# Nanobody mutations against a Leptospira DUF2190 family protein

Target sequence: MAKIIIDPQPGEEPQAQVTAPVGGLVKGQVIKSGNILYAAYAYGKAGETVTAHLEAIKAFGTKSNPADVFAQFDTLYWAGDGSGLTKTASGNTKCGIALEASAANETEVRFRFNGLLGI

Starting nanobody (VHH), numbered sequentially: EVQLVESGGGLVQAGESLRLSCAASGSLDFILVMGWYRQPPGKQREGVAAILHDGSIYYAESVKGRFAISKANAKNTVYLQMNSLRPEDTAVYYCKVLVTVIRYWGQGTQVTVSS

Backbone model:
């Protein structure tokens, strides 16, 4: 499962209480709710209230295709099929920028997450 | 703190096999990725194979069908079985473990494949 794992930083980052969808939520699971994305902070059964992050200064995210090379500061989108981060804008939801390069066949990228860019 | 100990590299002829091992120790509370990377001579480091937290496995296209990654959870050890080796597989091979948000790298093991 593609995930966004938040790197905790000093101070507070934007959070919300969300209702876990059918199937529940696991830590780092990403949900598109309307025009926003959130990353679950913890596990929750369907219908339970779960804390989620709407933004993170630093996070690790799963690449949709690990063969894709990301350069530092590439604009990143969450794939519409939930497979992870991509550089392709069409059909996908803008959600941050790469903070580092991610090499060919590396499965993840360190990035700044912003789930609010669809508003 | 996490330590990684790699082993199993060496010099082999094309077509032969090697098996790499990487033993992880220390604070391993949430392993997001365990995997193998390589740096060929004069080239950038690239990923080879990885096991993600949910057990899914990824292989670089150039090694699919020849290499197999596996892990022994009780030993916190990841293996790379490398079959049908080719001269282009010559590289320093590194183990990487991502524990939550901290990357840990092994010191590397040389694999040399002569033609």
């Amino acid at each position: 499962m593609a995930k966004i794992i938040i790197d905790p930083q000093p101070g507070e980052e934007p959070q919300a209480q969300v209702t876990a969808p059918v199937g529940g939520l696991v830590k780092g699971q990403v949900i598109k709710s309307g025009n926003i994305l959130y990353a679950a902070y913890a596990y929750g059964k369907a219908g339970e209230t779960v804390t989620a992050h709407l933004e993170a200064i630093k996070a690790f995210g799963t690449k949709s295709n690990p063969a894709d090379v990301f350069a530092q500061f590439d604009t990143l989108y969450w794939a519409g099929d939930g497979s992870g981060l991509t550089k392709t804008a069409s059909g996908n939801t803008k959600c941050g920028i790469a903070l580092e390069a991610s090499a060919a066949n590396e499965t993840e990228v360190r990035f700044r997450f912003n789930g609010l860019l669809g508003i | 703190e996490v330590q990684l100990v790699e082993s199993g590299g060496g010099l082999v002829q094309a077509g032969e096999s090697l098996r790499l091992s990487c033993a992880a120790s220390g604070s391993l509370d949430f392993i997001l990725v365990m995997g193998w990377y390589r740096q060929p001579p004069g080239k950038q480091r690239e990923g080879v194979a990885a096991i993600l937290h949910d057990g899914s496995i990824y292989y670089a296209e150039s090694v699919k069908g020849r290499f197999a990654i596996s892990k022994a959870n009780a030993k916190n050890t990841v293996y790379l079985q490398m079959n049908s080796l080719r001269p282009e597989d010559t590289a320093v091979y590194y183990c990487k473990v991502l524990v939550t948000v901290i990357r840990y790298w092994g010191q590397g093991t040389q694999v040399t494949v002569s033609s």

All structures and outcomes here are computed predictions, not measurements.

## Round 1: L52V, V101L

In CDR2, L52 packs against target T107. In CDR3, V101 touches target D7 and F60 and makes a backbone hydrogen bond with R110. The mutant scores far below the starting sequence, which remains the working design. No reliable pose emerges to explain why.

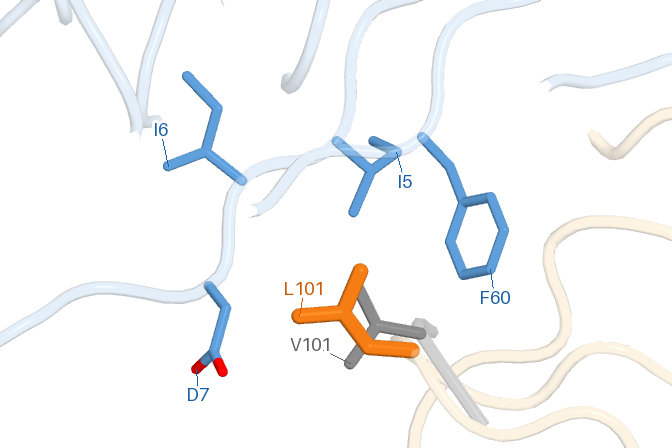
V101L beside target I5, I6, D7 and F60, with old side chains gray, new ones orange and the target blue. Throughout, dashed lines are the polar contacts of just the one model drawn; some don't hold up in repeat predictions, and the text doesn't count them.

## Round 2: S56R, T100D, V101M

S56 in CDR2 has no stable partner, T100 in CDR3 grazes target I5 and F60, and V101 contacts D7, F60 and R110. The calculation favors this trio, which becomes the working design. R56 hydrogen-bonds to the target's S83 backbone, while D100 makes no lasting contact. M101 lies along target I5, I6, D7, K58, A59 and F60. Flexible methionine may suit this partly hydrophobic patch, though its contribution is not isolated.

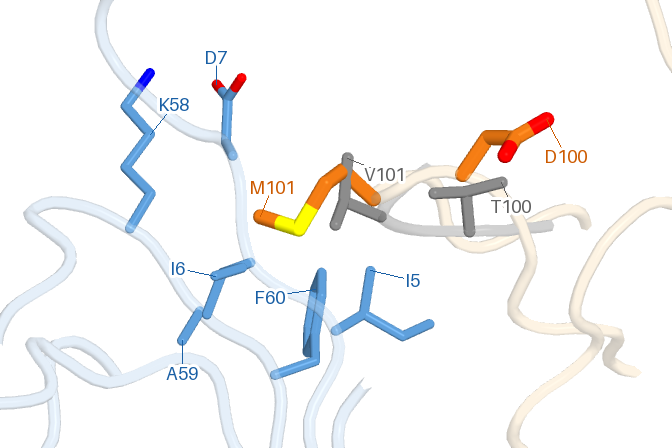
V101M and T100D with target I5, I6, D7, K58, A59 and F60.

## Round 3: L32P, L52F, K96E

L32 in CDR1 rests on target I5, F60 and T62, L52 on T62 and T107, and K96 in CDR3 forms a salt bridge with E108. The variant scores far below the working design. F52 adds target P66, but P32 only brushes I5 and T62, and E96 sits near the like-charged E108. Repulsion and lost packing probably both cost.

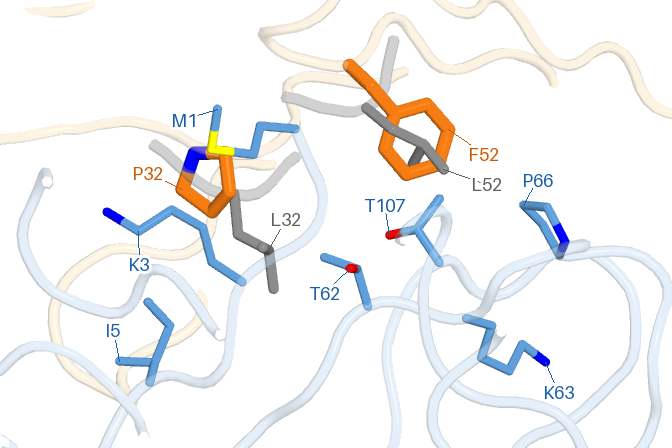
L32P and L52F near target I5, T62, P66 and T107, with the old binder overlaid on the new pose.

## Round 4: K96H, R103W

K96 pairs with target E108, while R103, also in CDR3, packs on F60 and pairs with E100 and E108. The change is strongly disfavored. The pose is uncertain, but removing positive charge opposite these glutamates is a plausible cause.

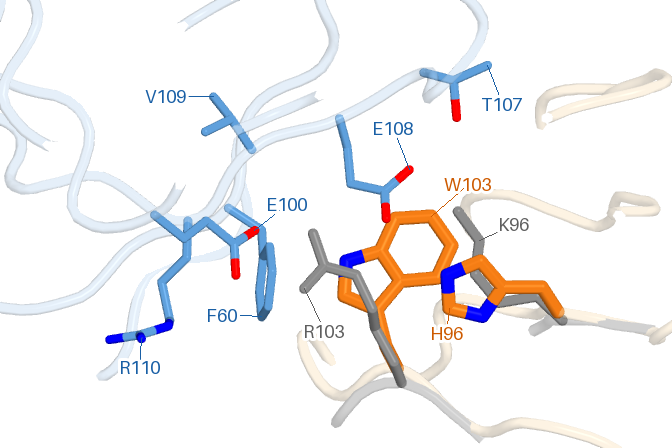
R103W and K96H overlaid on the earlier pose, near target F60, E100 and E108.

## Round 5: F30Y, L98F

F30 in CDR1 touches target I5, and L98 in CDR3 touches F60 and E108. This pair scores below the working design. Y30 shifts to target K27, which also gains a salt bridge with the binder's D100. F98 keeps leucine's partners, but L32 loses target F60 and L52 loses T62, so the larger side chains may disturb nearby packing.

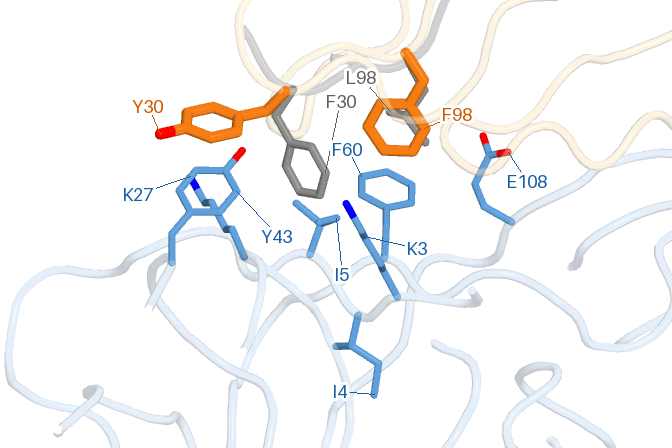
F30Y and L98F with target I5, K27, F60 and E108.

## Round 6: R56Q, Y58R, K96L

R56 bonds to the target's S83 backbone, Y58 in CDR2 packs against P66, and K96 pairs with E108. The result falls far below the working design, without a dependable pose. Leucine cannot form lysine's salt bridge, but any of these mutations could be responsible.

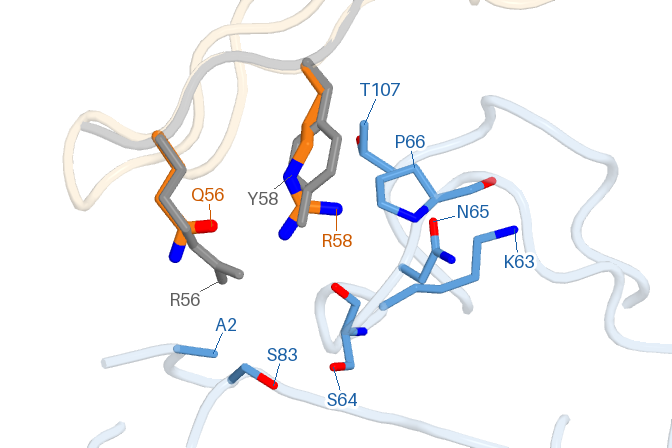
Y58R and R56Q overlaid on the earlier pose, near target S64, P66 and S83.

## Round 7: H53R, R103K

H53 in CDR2 lies against target K3, and R103 engages F60, E100 and E108. The calculation strongly disfavors the pair and settles on no clear pose. R53 might repel K3, and K103 keeps its charge but lacks arginine's flat, hydrogen-bonding guanidinium group.

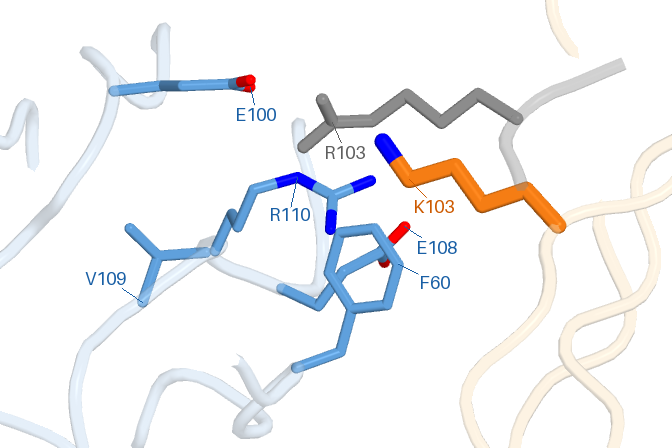
R103K near target F60, E100 and E108.

## Round 8: L52F, H53D

L52 contacts target T62 and T107, and H53 contacts K3. The mutant scores above the working design and replaces it. F52 packs on T107, and D53 forms a salt bridge with K3, a charge match that may explain the gain. Elsewhere, Y58 bonds to the target's A67 backbone and D100 pairs with K27, while L32's packing loosens and R56 releases S83. L52F also appeared in round 3, so its companions seem to matter.

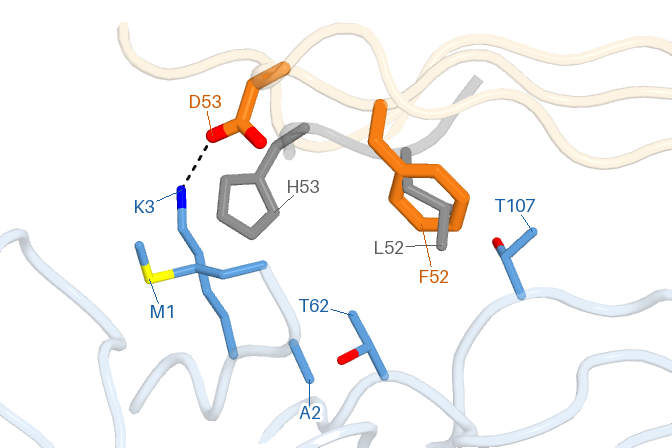
L52F and H53D with target K3, T62 and T107.

## Round 9: L32W, D54L, R103Y

L32 now only skims target K3, I5 and T62. D54 in CDR2 hydrogen-bonds to the target's M1 backbone, and R103 engages F60, E100 and E108. The trio scores far below the working design. W32 packs on I5 and L54 on M1, while Y103 keeps F60 and hydrogen-bonds to E108. These contacts apparently cannot replace the lost salt bridges and backbone bonds, including Y58's to target A67.

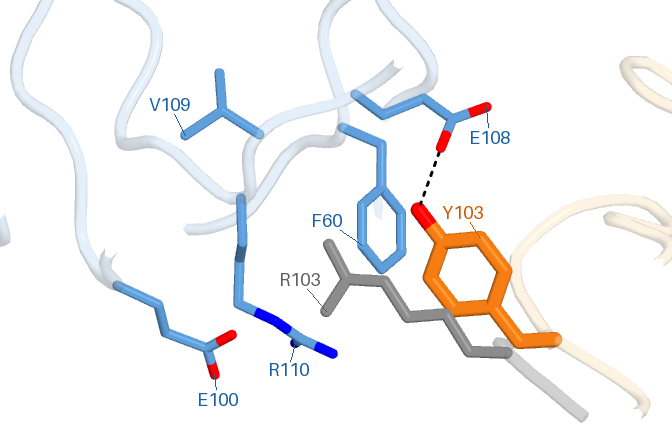
R103Y with target F60, E100 and E108.

## Round 10: F52M, L98F

F52 rests on target T107, and L98 on F60 and E108. The combination is heavily disfavored. M52 touches T62 and T107, and F98 retains leucine's partners, but Y58 loses its bond to target A67 and D100 its bridge to K27. As in round 5, a ring at 98 may unsettle other contacts.

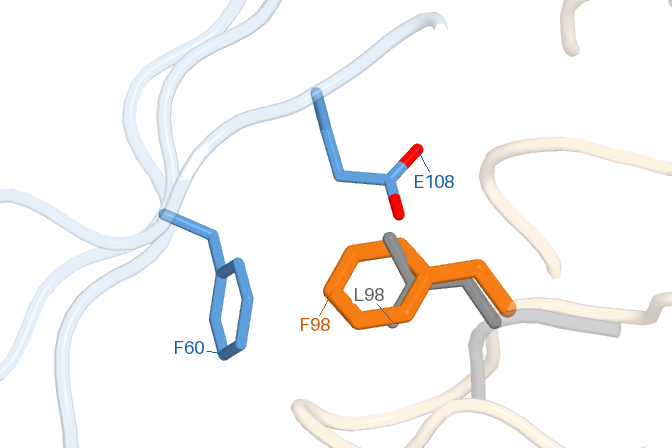
L98F with target F60 and E108.

## Round 11: L32G, D54E

L32 lightly touches target K3, I5 and T62, and D54 bonds to the M1 backbone. The variant scores below the working design. E54 preserves that bond and adds packing on M1, while G32 has no stable contact. Glycine may leave CDR1 too flexible, though the contacts give no clear explanation.

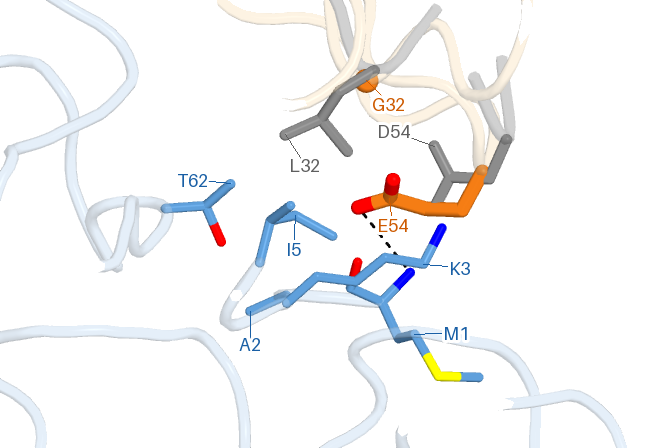
D54E and L32G near target M1, K3, I5 and T62.

## Round 12: Y58A, D100Y

Y58 packs against target P66 and N105 and hydrogen-bonds to N105 and the A67 backbone. D100 pairs with target K27. The calculation puts this mutant far below the working design. A58 keeps only P66, while Y100 packs on I5 and K27 and bonds to the I6 backbone. The new contacts seem a poor exchange for Y58's hydrogen bonds and D100's charge.

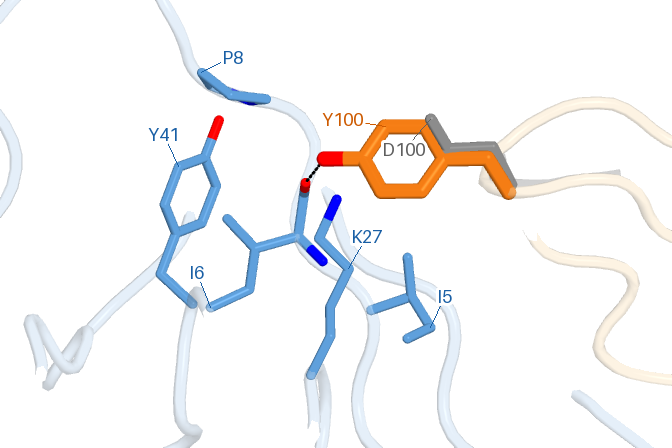
D100Y with target I5, I6 and K27.

## Round 13: F30Q, Y58I

F30 lies against target I5 and K27, and Y58 spans P66, A67 and N105. This pair is also strongly disfavored. Q30 makes no persistent contact, and I58 reaches only P66. Glutamine probably offers too little nonpolar surface, and isoleucine has no hydroxyl for hydrogen bonding.

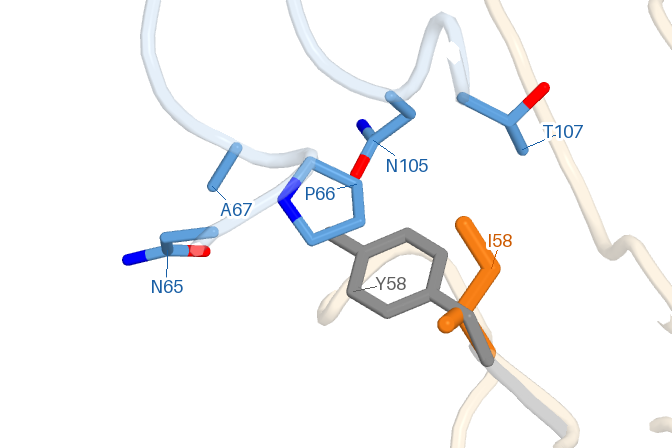
Y58I near target P66, A67 and N105.

## Round 14: D53W, Y58L

D53 pairs with target K3, and Y58 holds P66, A67 and N105. The mutant scores far below the working design. With no trustworthy pose, the likely reason comes from chemistry alone: tryptophan cannot supply the charge, nor leucine the side-chain hydrogen bonds.

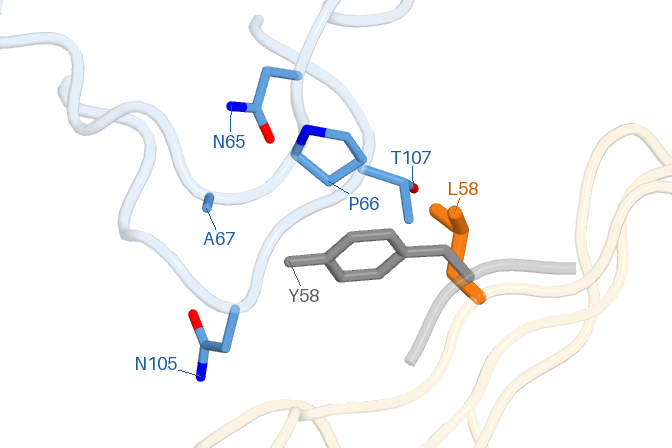
Y58L near target P66, A67 and N105.

## Round 15: F52Y, D100T

F52 packs on target T107, and D100 pairs with K27. The calculation disfavors the change by a wide margin. Y52 still meets T107, but T100 has no lasting partner. The missing salt bridge is the visible loss, although the added hydroxyl at 52 may also cost.

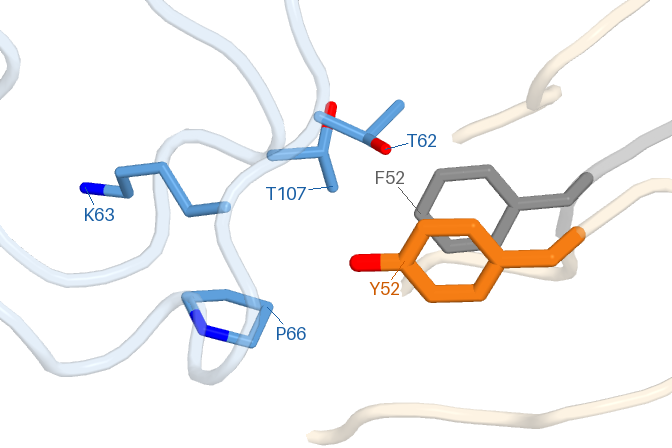
F52Y near target T62, P66 and T107.

## Round 16: R56N, K96N

R56 now just grazes target M1, while K96 pairs with E106 and E108. The result is far below the working design. N56 remains marginal, and N96 makes no stable contact. The binder's R103 picks up target E106 but loses F60 and E100, suggesting that it cannot cover this acidic patch alone.

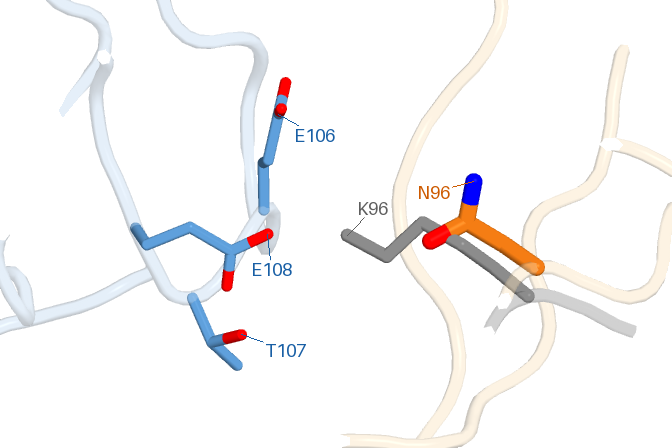
K96N near target E106, T107 and E108.

## Round 17: F30M, Y58R

F30 touches target I5 and K27, and Y58 engages P66, A67 and N105. The pair is strongly disfavored. M30 keeps only K27, R58 keeps only P66, and the binder's M101 loses target F60. Long, flexible side chains seem poor substitutes for these rings.

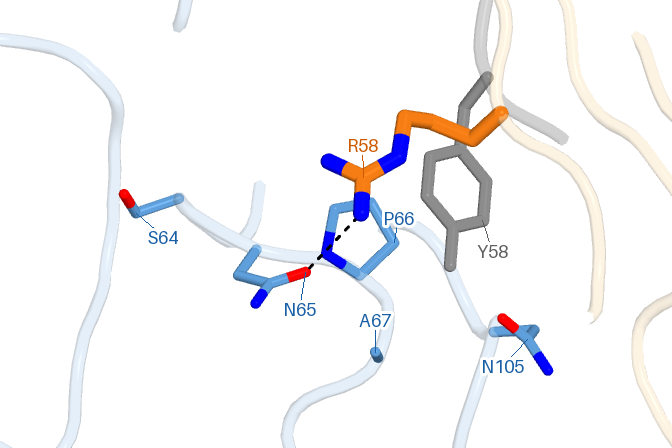
Y58R near target P66, A67 and N105.

## The resulting design

The round 8 design is the best overall, carrying L52F, H53D, S56R, T100D and V101M. It scores far above the start, with moderate confidence in its predicted interface.

Final sequence: EVQLVESGGGLVQAGESLRLSCAASGSLDFILVMGWYRQPPGKQREGVAAIFDDGRIYYAESVKGRFAISKANAKNTVYLQMNSLRPEDTAVYYCKVLVDMIRYWGQGTQVTVSS

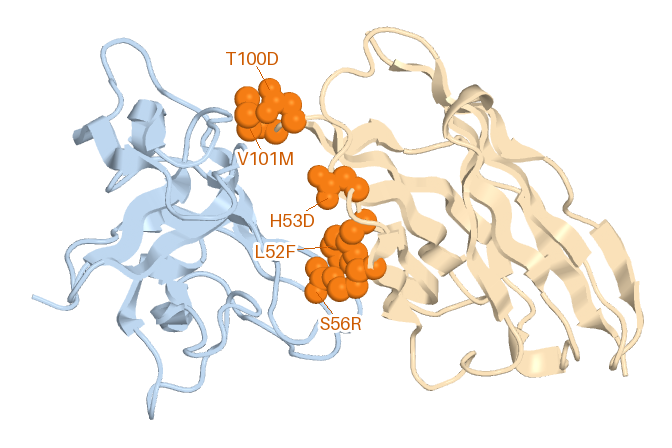
The final complex, with the target pale blue, the binder pale orange and the mutated side chains as orange spheres.

## What this target wants

Every round combines mutations, so preferences at single positions are inferences. The predictions chiefly favor matched charges: binder K96 and R103 facing the target's acidic E100, E106 and E108, with aspartates at 53 and 100 facing target K3 and K27.

They also favor hydrophobic packing, with binder F30 on target I5 and K27, F52 on T107, L98 on F60 and E108, and M101 along I5 to D7 and F60. Tyrosine at 58 supplies both packing and hydrogen bonds around target P66, A67 and N105. Binder D54 bonds to the target's M1 backbone, while framework Y37 and A60 meet target E106 and N105, respectively. R56 makes little contact.

The predictions argue against neutralizing or reversing the paired charges, replacing Y58 or F30, or enlarging L98 to phenylalanine. Even the conservative R103K and F52Y appear only in disfavored variants, as do proline, glycine and tryptophan at 32.